A protein surface that mixes small nonpolar side chains with charged ones poses two problems at once: a binder must fit closely against shallow hydrophobic patches, and it must accommodate the charges around them. The site studied here, on an SCP2 sterol-binding domain-containing protein from Clostridia, was such a surface, largely helical and built from alanines, a tyrosine, a methionine and several acidic and basic residues. The binder was a nanobody (VHH) of 116 residues. All structures and binding effects described here were computed, and none was measured in the laboratory.

Target sequence: MTYEQVVAKVKAKFADADASSIEGTQAIQINLEGKNVEGIFYIEAKDGKVNVEPYDYHDNWATVTIAPTNLLKILDGKLDPAAAYAADKVVINGSADAVMRILKLAK

Starting nanobody sequence: QVQLQESGGGLVQAGGSLRLSCVASGRTISDDLVVWFRQAPGKERKFVAAILHSNINYAESVKGRFTISRDNAKNTVHLQMNSLKPEDTAVYYCHSKDTYTNRKYWGKGTQVTVSS

Here is the predicted structure of the unmutated complex.
């Protein structure tokens, strides 16, 4: 699985996400760290919608370092994000609350 | 020195209730991720419930039966366990993670035994 394929899968998980519960603009940066798959993208909740783009984010609420397989398990509902964070399968710098709020928006 | 102390375990009949408490000393855990895990003999430690401010999560197997809550005035997190089943038998561990430093703390666990 390539970086581009991972980002495409993540975009699909948020394509119809409802971010109306998110106040203002909140974003997290994802740093993918896996064998043969590395790269960055952001997940932005703004104006009731979620945008996923392969760029650095200015003023993100948190930076998340995670393996692609664990990220996809979380977005598929097969791994609880709080349990993953407790087990160090997710490294968070910044607001853990924002990470939990945004990841839960995935469909 | 930071300590987490679980209490409230014991022996209970199926269908009964127990309330677990996790009391922290040495630091304030009101801003921590607090997670209850459980471990049956010979099994891996499994996620039960988590609380981080207003974010609350449950394992599918306990939804509707268990309730996690936080009492910040007492530096305590609770797990109310209702409609207990023999499958809930385990040592229950309190885990606290400092979301700023990533430092982790574990309690020693409290035994819950549910008899049929």
């Amino acid at each position: 699985m390539t970086y581009e394929q991972v980002v495409a899968k993540v975009k699909a998980k948020f394509a119809d996400a409802d971010a109306s519960s998110i106040e203002g603009t909140q974003a997290i940066q994802i740093n993918l760290e896996g064998k043969n798959v590395e790269g960055i993208f952001y997940i932005e909740a703004k104006d009731g919608k979620v945008n996923v783009e392969p760029y650095d984010y200015h003023d993100n609420w948190a930076t998340v370092t995670i393996a692609p397989t664990n990220l996809l398990k979380i977005l598929d509902g097969k791994l609880d994000p709080a349990a993953a964070y407790a087990a160090d399968k997710v490294v968070i710098n910044g607001s853990a609350d924002a990470v939990m709020r945004i990841l839960k928006l995935a469909k | 020195q930071v300590q987490l102390q679980e209490s409230g375990g014991g022996l209970v009949q199926a269908g009964g209730s127990l309330r677990l408490s996790c009391v922290a000393s040495g630091r304030t855990i009101s801003d921590d991720l607090v997670v209850w895990f459980r471990q049956a003999p010979g099994k891996e430690r499994k996620f039960v419930a988590a609380i981080l401010h207003s974010n609350i999560n449950y394992a599918e197997s306990v939804k509707g039966r268990f309730t996690i809550s936080r009492d910040n005035a007492k530096n305590t997190v609770h797990l109310q366990m209702n409609s207990l089943k023999p499958e809930d038998t385990a040592v229950y561990y309190c885990h606290s993670k400092d979301t700023y430093t990533n430092r982790k703390y574990w309690g020693k666990g409290t035994q819950v035994t549910v008899s049929s």

Residues were numbered sequentially along each chain, not by an antibody scheme. In the starting model, the binder's L33 (CDR1) lay against the target's A82, Y85 and A86, and its framework residue F47 against D80 and A83. CDR2 faced the target's A96, D97, M100 and K104, while CDR3 reached Y85 and D88. Each variant was made from, and compared with, the best design at that point, called the template. All mutations were in the binder.

## Variant 1: N57S

With N57S, the binder was predicted to hold the target more firmly. In CDR2, N57 had rested against the target's D80 and hydrogen-bonded to the target's K104. Serine gave up both contacts and formed a hydrogen bond to D80 instead, which suggested that a short hydroxyl side chain suited this acidic neighbor better than an amide. The variant became the template.

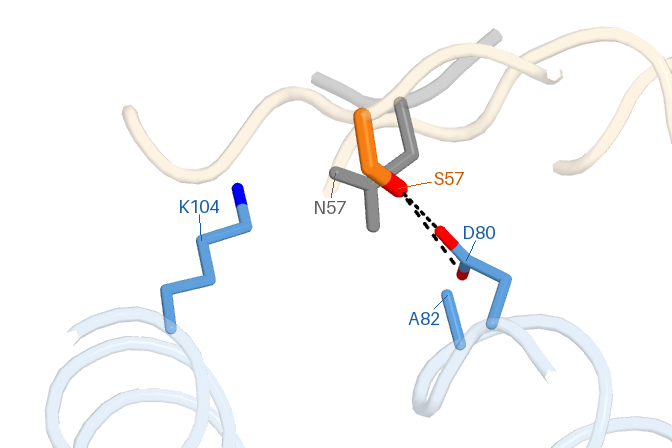
N57S beside the target's D80, A82 and K104, with the old side chain in gray, the new one in orange and target residues in blue. Only one of the repeated predictions is pictured each time, with dashes for its possible hydrogen bonds; only those that persist from model to model count as bonds in the text.

## Variant 2: K97H

The K97H variant appeared, in the model, to bind less strongly than the template. The binder's K97, in CDR3, had lain along the target's Y85, hydrogen-bonded to its backbone and formed a salt bridge with D88. Histidine kept only the packing, and the binder's L33 lost contact with the target's A86. A shorter, stiffer and mostly neutral side chain probably could not match the reach of lysine. The mutation was discarded.

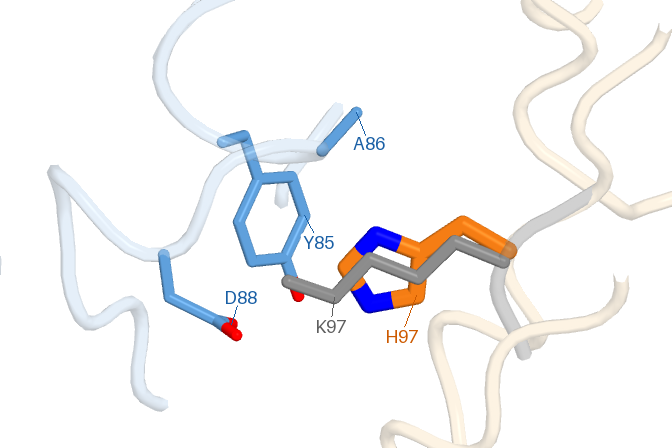
K97H with the target's Y85, A86 and D88.

## Variant 3: Y58R and K97E

When Y58R and K97E were introduced together, predicted binding became far looser, and no reliable complex could be modelled. In the template, Y58 of CDR2 had only grazed the target's D80, whereas K97 had engaged Y85 and D88. Glutamate would have placed a negative charge near D88, making repulsion plausible, but the two mutations could not be judged separately. Neither was kept.

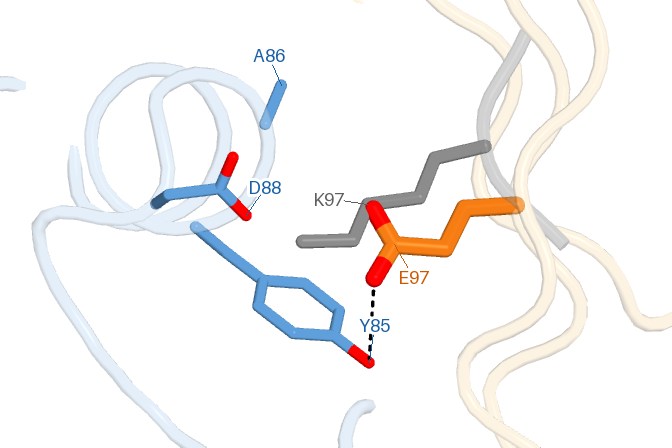
K97E with the target's Y85, A86 and D88.

## Variant 4: L33K

L33K made the binder a far worse partner in the prediction, leaving its placement on the target uncertain. Leucine had covered the target's A82, Y85 and A86. The alanine methyl groups and aromatic ring offered no counter-charge, so burying a lysine there was presumably costly. The template was unchanged.

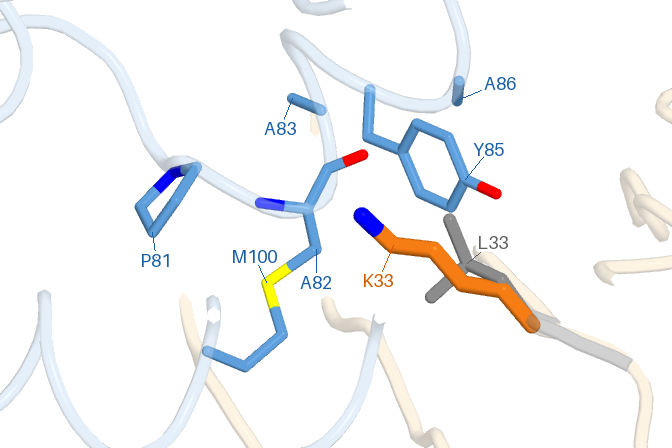
L33K, laid onto the earlier design's pose, with the target's P81, A82, A83, Y85, A86 and M100.

## Variant 5: N55I and N102Q

With N55I and N102Q, the modelled binder gripped the target more firmly. N55, in CDR2, had hydrogen-bonded to the target's D97, including its backbone, and touched M100. Isoleucine exchanged those bonds for broader packing across the target's D97, M100, R101 and K104, probably exploiting the nonpolar stems of the charged side chains. In CDR3, N102 had scarcely reached the target's Y85, while the longer glutamine hydrogen-bonded to it. Either mutation could have contributed, and both entered the template.

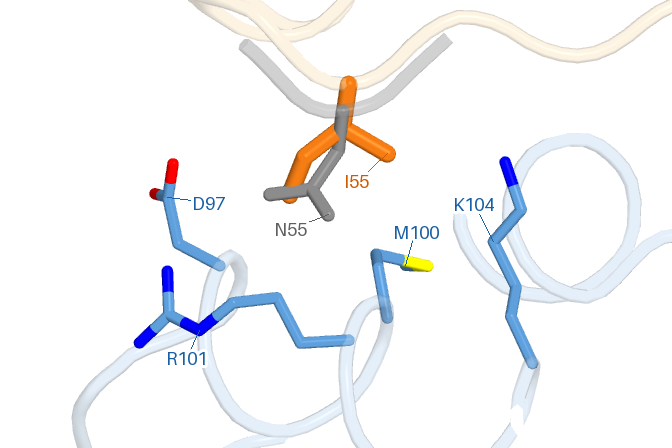
N55I with the target's D97, M100, R101 and K104.

## Variant 6: V35I

The V35I variant was computed to bind far less strongly than the template. V35, in CDR1, had made only marginal contact with the target's A86. Isoleucine packed against A82, while the binder's L33 lost its contact with A86. The extra carbon may have crowded a close-fitting patch, although these small shifts did not account for so large a penalty. Valine was retained.

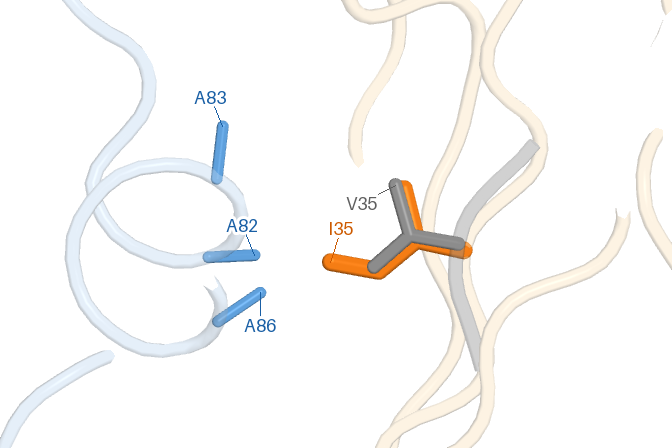
V35I with the target's A82, A83 and A86.

## Variant 7: H95V and K97M

On introducing H95V and K97M in CDR3, predicted binding held about steady. H95 had brushed the target's A86, and valine made no persistent contact. Methionine still lay along the target's Y85 but lacked lysine's hydrogen bond and its salt bridge to D88. Elsewhere, the binder's T99 gained packing on A96, and L33 lost A86. The binder's Q102 traded its hydrogen bond to Y85 for packing on that residue and a bond to the backbone of the target's I92.

The salt bridge was thus dispensable in this combination, perhaps because methionine preserved a long, flexible chain and the rearranged contacts compensated. With no gain, the template stood.

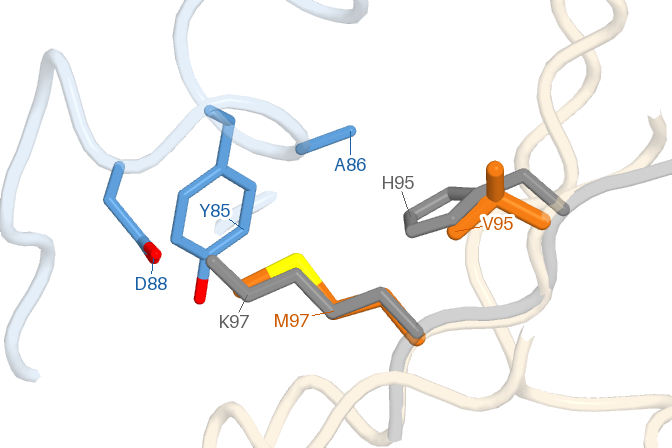
K97M and H95V with the target's Y85, A86 and D88.

## Variant 8: L52R

L52R made the computed binding far worse, and no dependable pose emerged. L52, in CDR2, had packed against the target's A96 and D97. Although an aspartate might seem to invite arginine, the position apparently required a compact nonpolar fit that a long, charged side chain could not supply. The mutation was dropped.

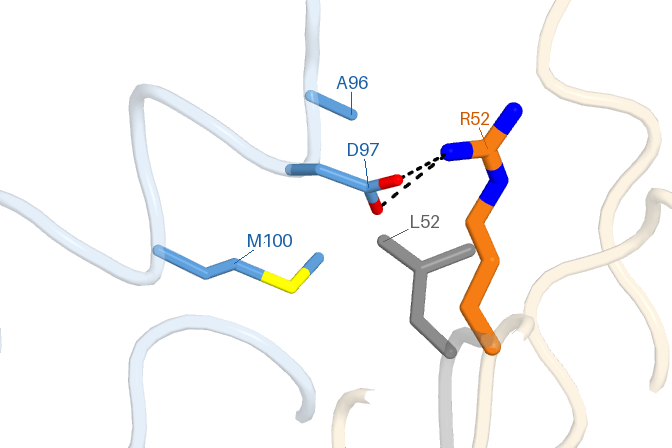
L52R with the target's A96, D97 and M100.

## Variant 9: S54D

With S54D, the binder was expected to hold the target more firmly. S54, in CDR2, had made no stable contact, and the aspartate's only notable relationship was proximity to the target's D97. Neighboring like charges ordinarily repel, so the contacts did not explain the gain. The variant became the template.

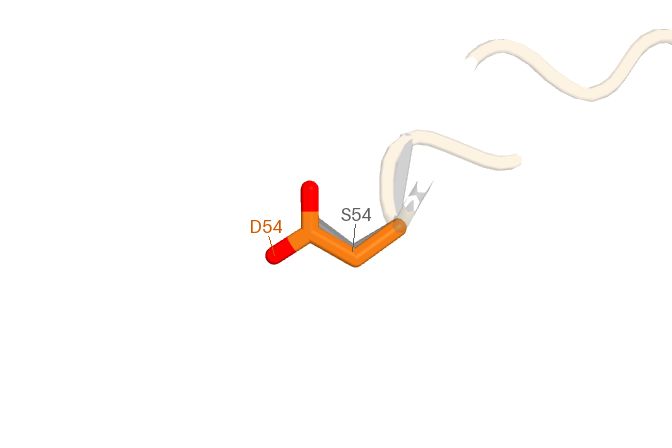
S54D, with no target residue close enough to be drawn.

## Variant 10: I56L

The I56L variant seemed, by prediction, to bind about as strongly as the template. I56, in CDR2, had a backbone hydrogen bond to the target's K104, which leucine only skimmed. The binder's S57 gained a hydrogen bond to that lysine, while framework F37 lost contact with the target's A86. These changes may have roughly cancelled, and isoleucine stayed.

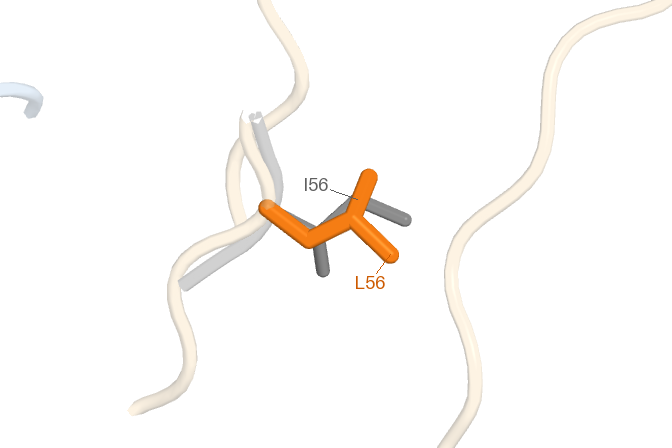
I56L, with no target residue near enough to appear.

## Variant 11: L52H

Once L52H was introduced, the modelled binding was far looser. Histidine hydrogen-bonded to the target's D97 but lost leucine's packing on A96 and D97. The binder's I56 also lost its backbone bond to the target's K104, and D54 no longer lay near D97, suggesting that CDR2 had shifted. As with arginine, a polar group appeared to be a poor substitute for nonpolar fit. L52 remained.

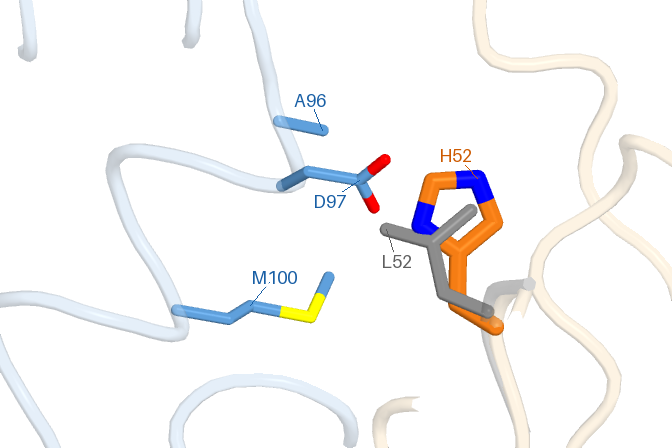
L52H with the target's A96, D97 and M100.

## Variant 12: L33V

L33V improved the predicted binding. Valine kept leucine's contacts with the target's A82 and Y85 and relinquished A86. Elsewhere, the binder's V35 packed on A82, its D54 formed a salt bridge with the target's R101, and its K104, in CDR3, hydrogen-bonded to the backbone of A86. A smaller side chain that remained nonpolar, unlike the earlier lysine, probably let the surfaces settle closer together. The mutation was carried forward.

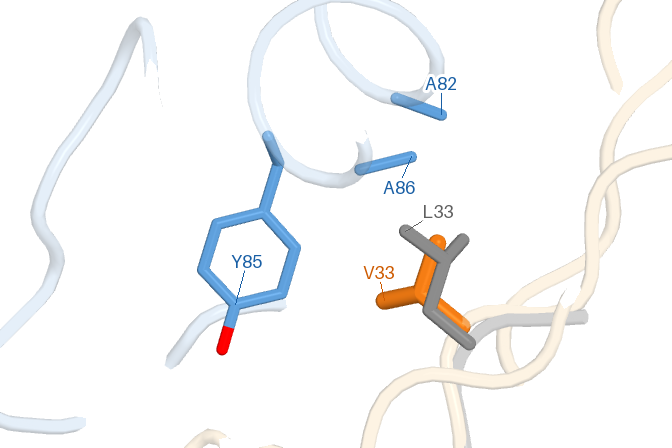
L33V with the target's A82, Y85 and A86.

## Variant 13: I55T

With I55T, the binder was computed to hold the target far less firmly. Isoleucine had spanned the target's D97, M100, R101 and K104, whereas threonine made only glancing contact with M100 and K104. The three contacts gained with L33V also disappeared. Since both residues are β-branched, the loss pointed to the size and nonpolar surface of isoleucine, which was kept.

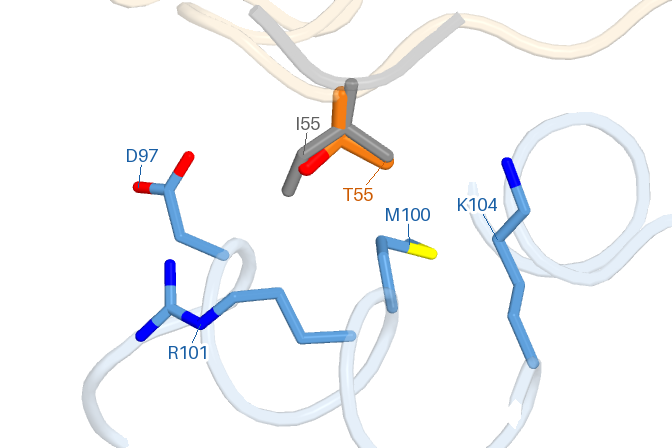
I55T with the target's D97, M100, R101 and K104.

## Variant 14: D98L

The D98L variant appeared far weaker than the template in predicted binding. Both aspartate and leucine at this CDR3 position only grazed the target's Y85, and the sole change was new packing of the binder's F37 on the target's A83. The contacts did not explain the loss, though aspartate may have supported the shape of the loop. The template was unchanged.

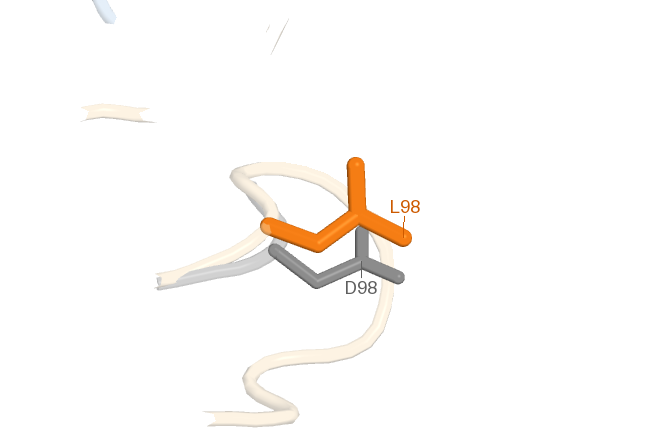
D98L, with no target residue within drawing distance.

## Variant 15: L52I and T99R

When L52I and T99R were combined, the expected binding loosened greatly. Isoleucine retained leucine's contacts with the target's A96 and D97. In CDR3, arginine replaced threonine's packing on the target's Y85 and A96 with a salt bridge to D97. The binder also lost the salt bridge from D54 to R101 and the bond from its own K104 to A86. The bulky arginine may have disturbed the fit, but altered branching at position 52 could not be excluded. Neither mutation was adopted.

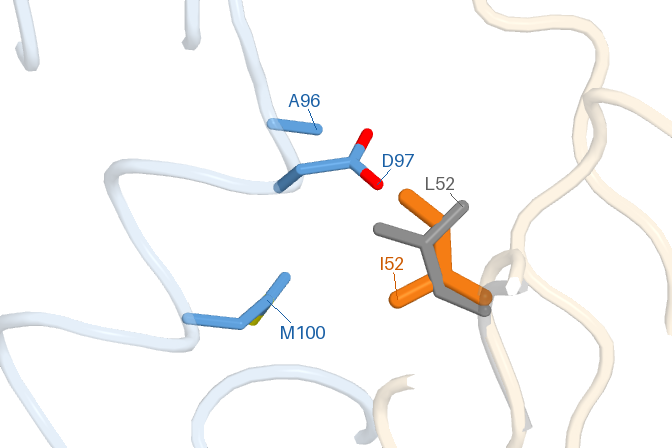
L52I with the target's A96, D97 and M100.

## Variant 16: K97V

K97V made the modelled binding far worse. Valine packed on the target's Y85 and A86 but lost the hydrogen bond to the Y85 backbone and the salt bridge to D88. The binder's Q102 gained a bond to the backbone of the target's I92, while its V35, I56 and T99 lost contacts with the target's A82, K104 and Y85, respectively. Because methionine had been tolerated alongside H95V, lost charge alone seemed an insufficient explanation, and length and flexibility probably mattered too. Lysine was retained.

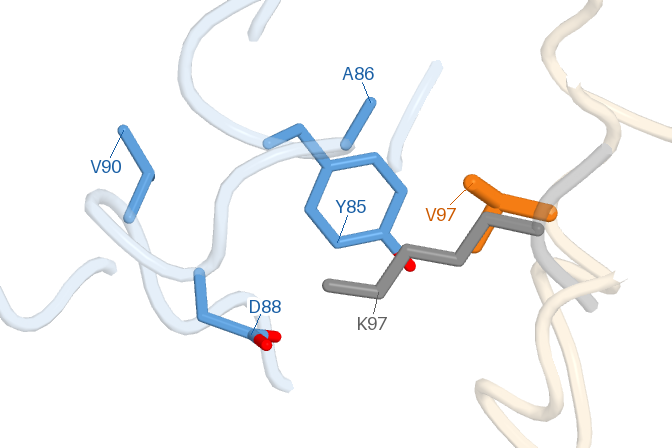
K97V with the target's Y85, A86, D88 and V90.

## The resulting design

The best design was variant 12, carrying L33V, S54D, N55I, S57 in place of N57, and N102Q. It was predicted to bind far better than the starting nanobody, with a confidently modelled interface.

Final nanobody sequence: QVQLQESGGGLVQAGGSLRLSCVASGRTISDDVVVWFRQAPGKERKFVAAILHDIISYAESVKGRFTISRDNAKNTVHLQMNSLKPEDTAVYYCHSKDTYTQRKYWGKGTQVTVSS

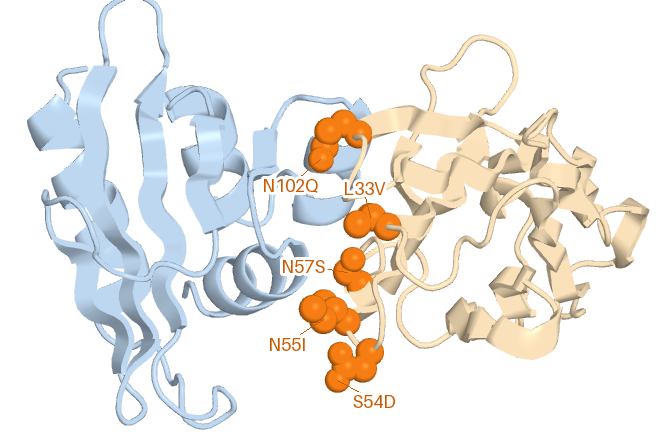
The whole final complex, with the target in pale blue, the binder in pale orange and side chains that differ from the start as orange spheres.

The predictions favored closely fitted nonpolar side chains on two patches of the target. Around A82, A83, Y85 and A86, they preferred valines at binder positions 33 and 35, supported by framework F37 and F47. Around A96, D97 and M100, they preferred leucine at 52 and isoleucine at 55, the latter extending to the target's R101 and K104. Along Y85, they favored a long, flexible residue at binder position 97, with lysine also reaching D88.

Polar contacts completed the favored interface: the binder's S57 with the target's D80, H53 with D97, D54 with R101, Q102 with Y85, and the binder's K104 with A86 and D88. The predictions argued against lysine at binder position 33, extra bulk at 35, charged or polar residues at 52, threonine at 55, short or rigid side chains at 97, and leucine in place of D98. Trading packing at 52 or 99 for a polar bond to the target's D97 accompanied large predicted losses, so the models favored preserving the nonpolar fit and adding polar contacts around it.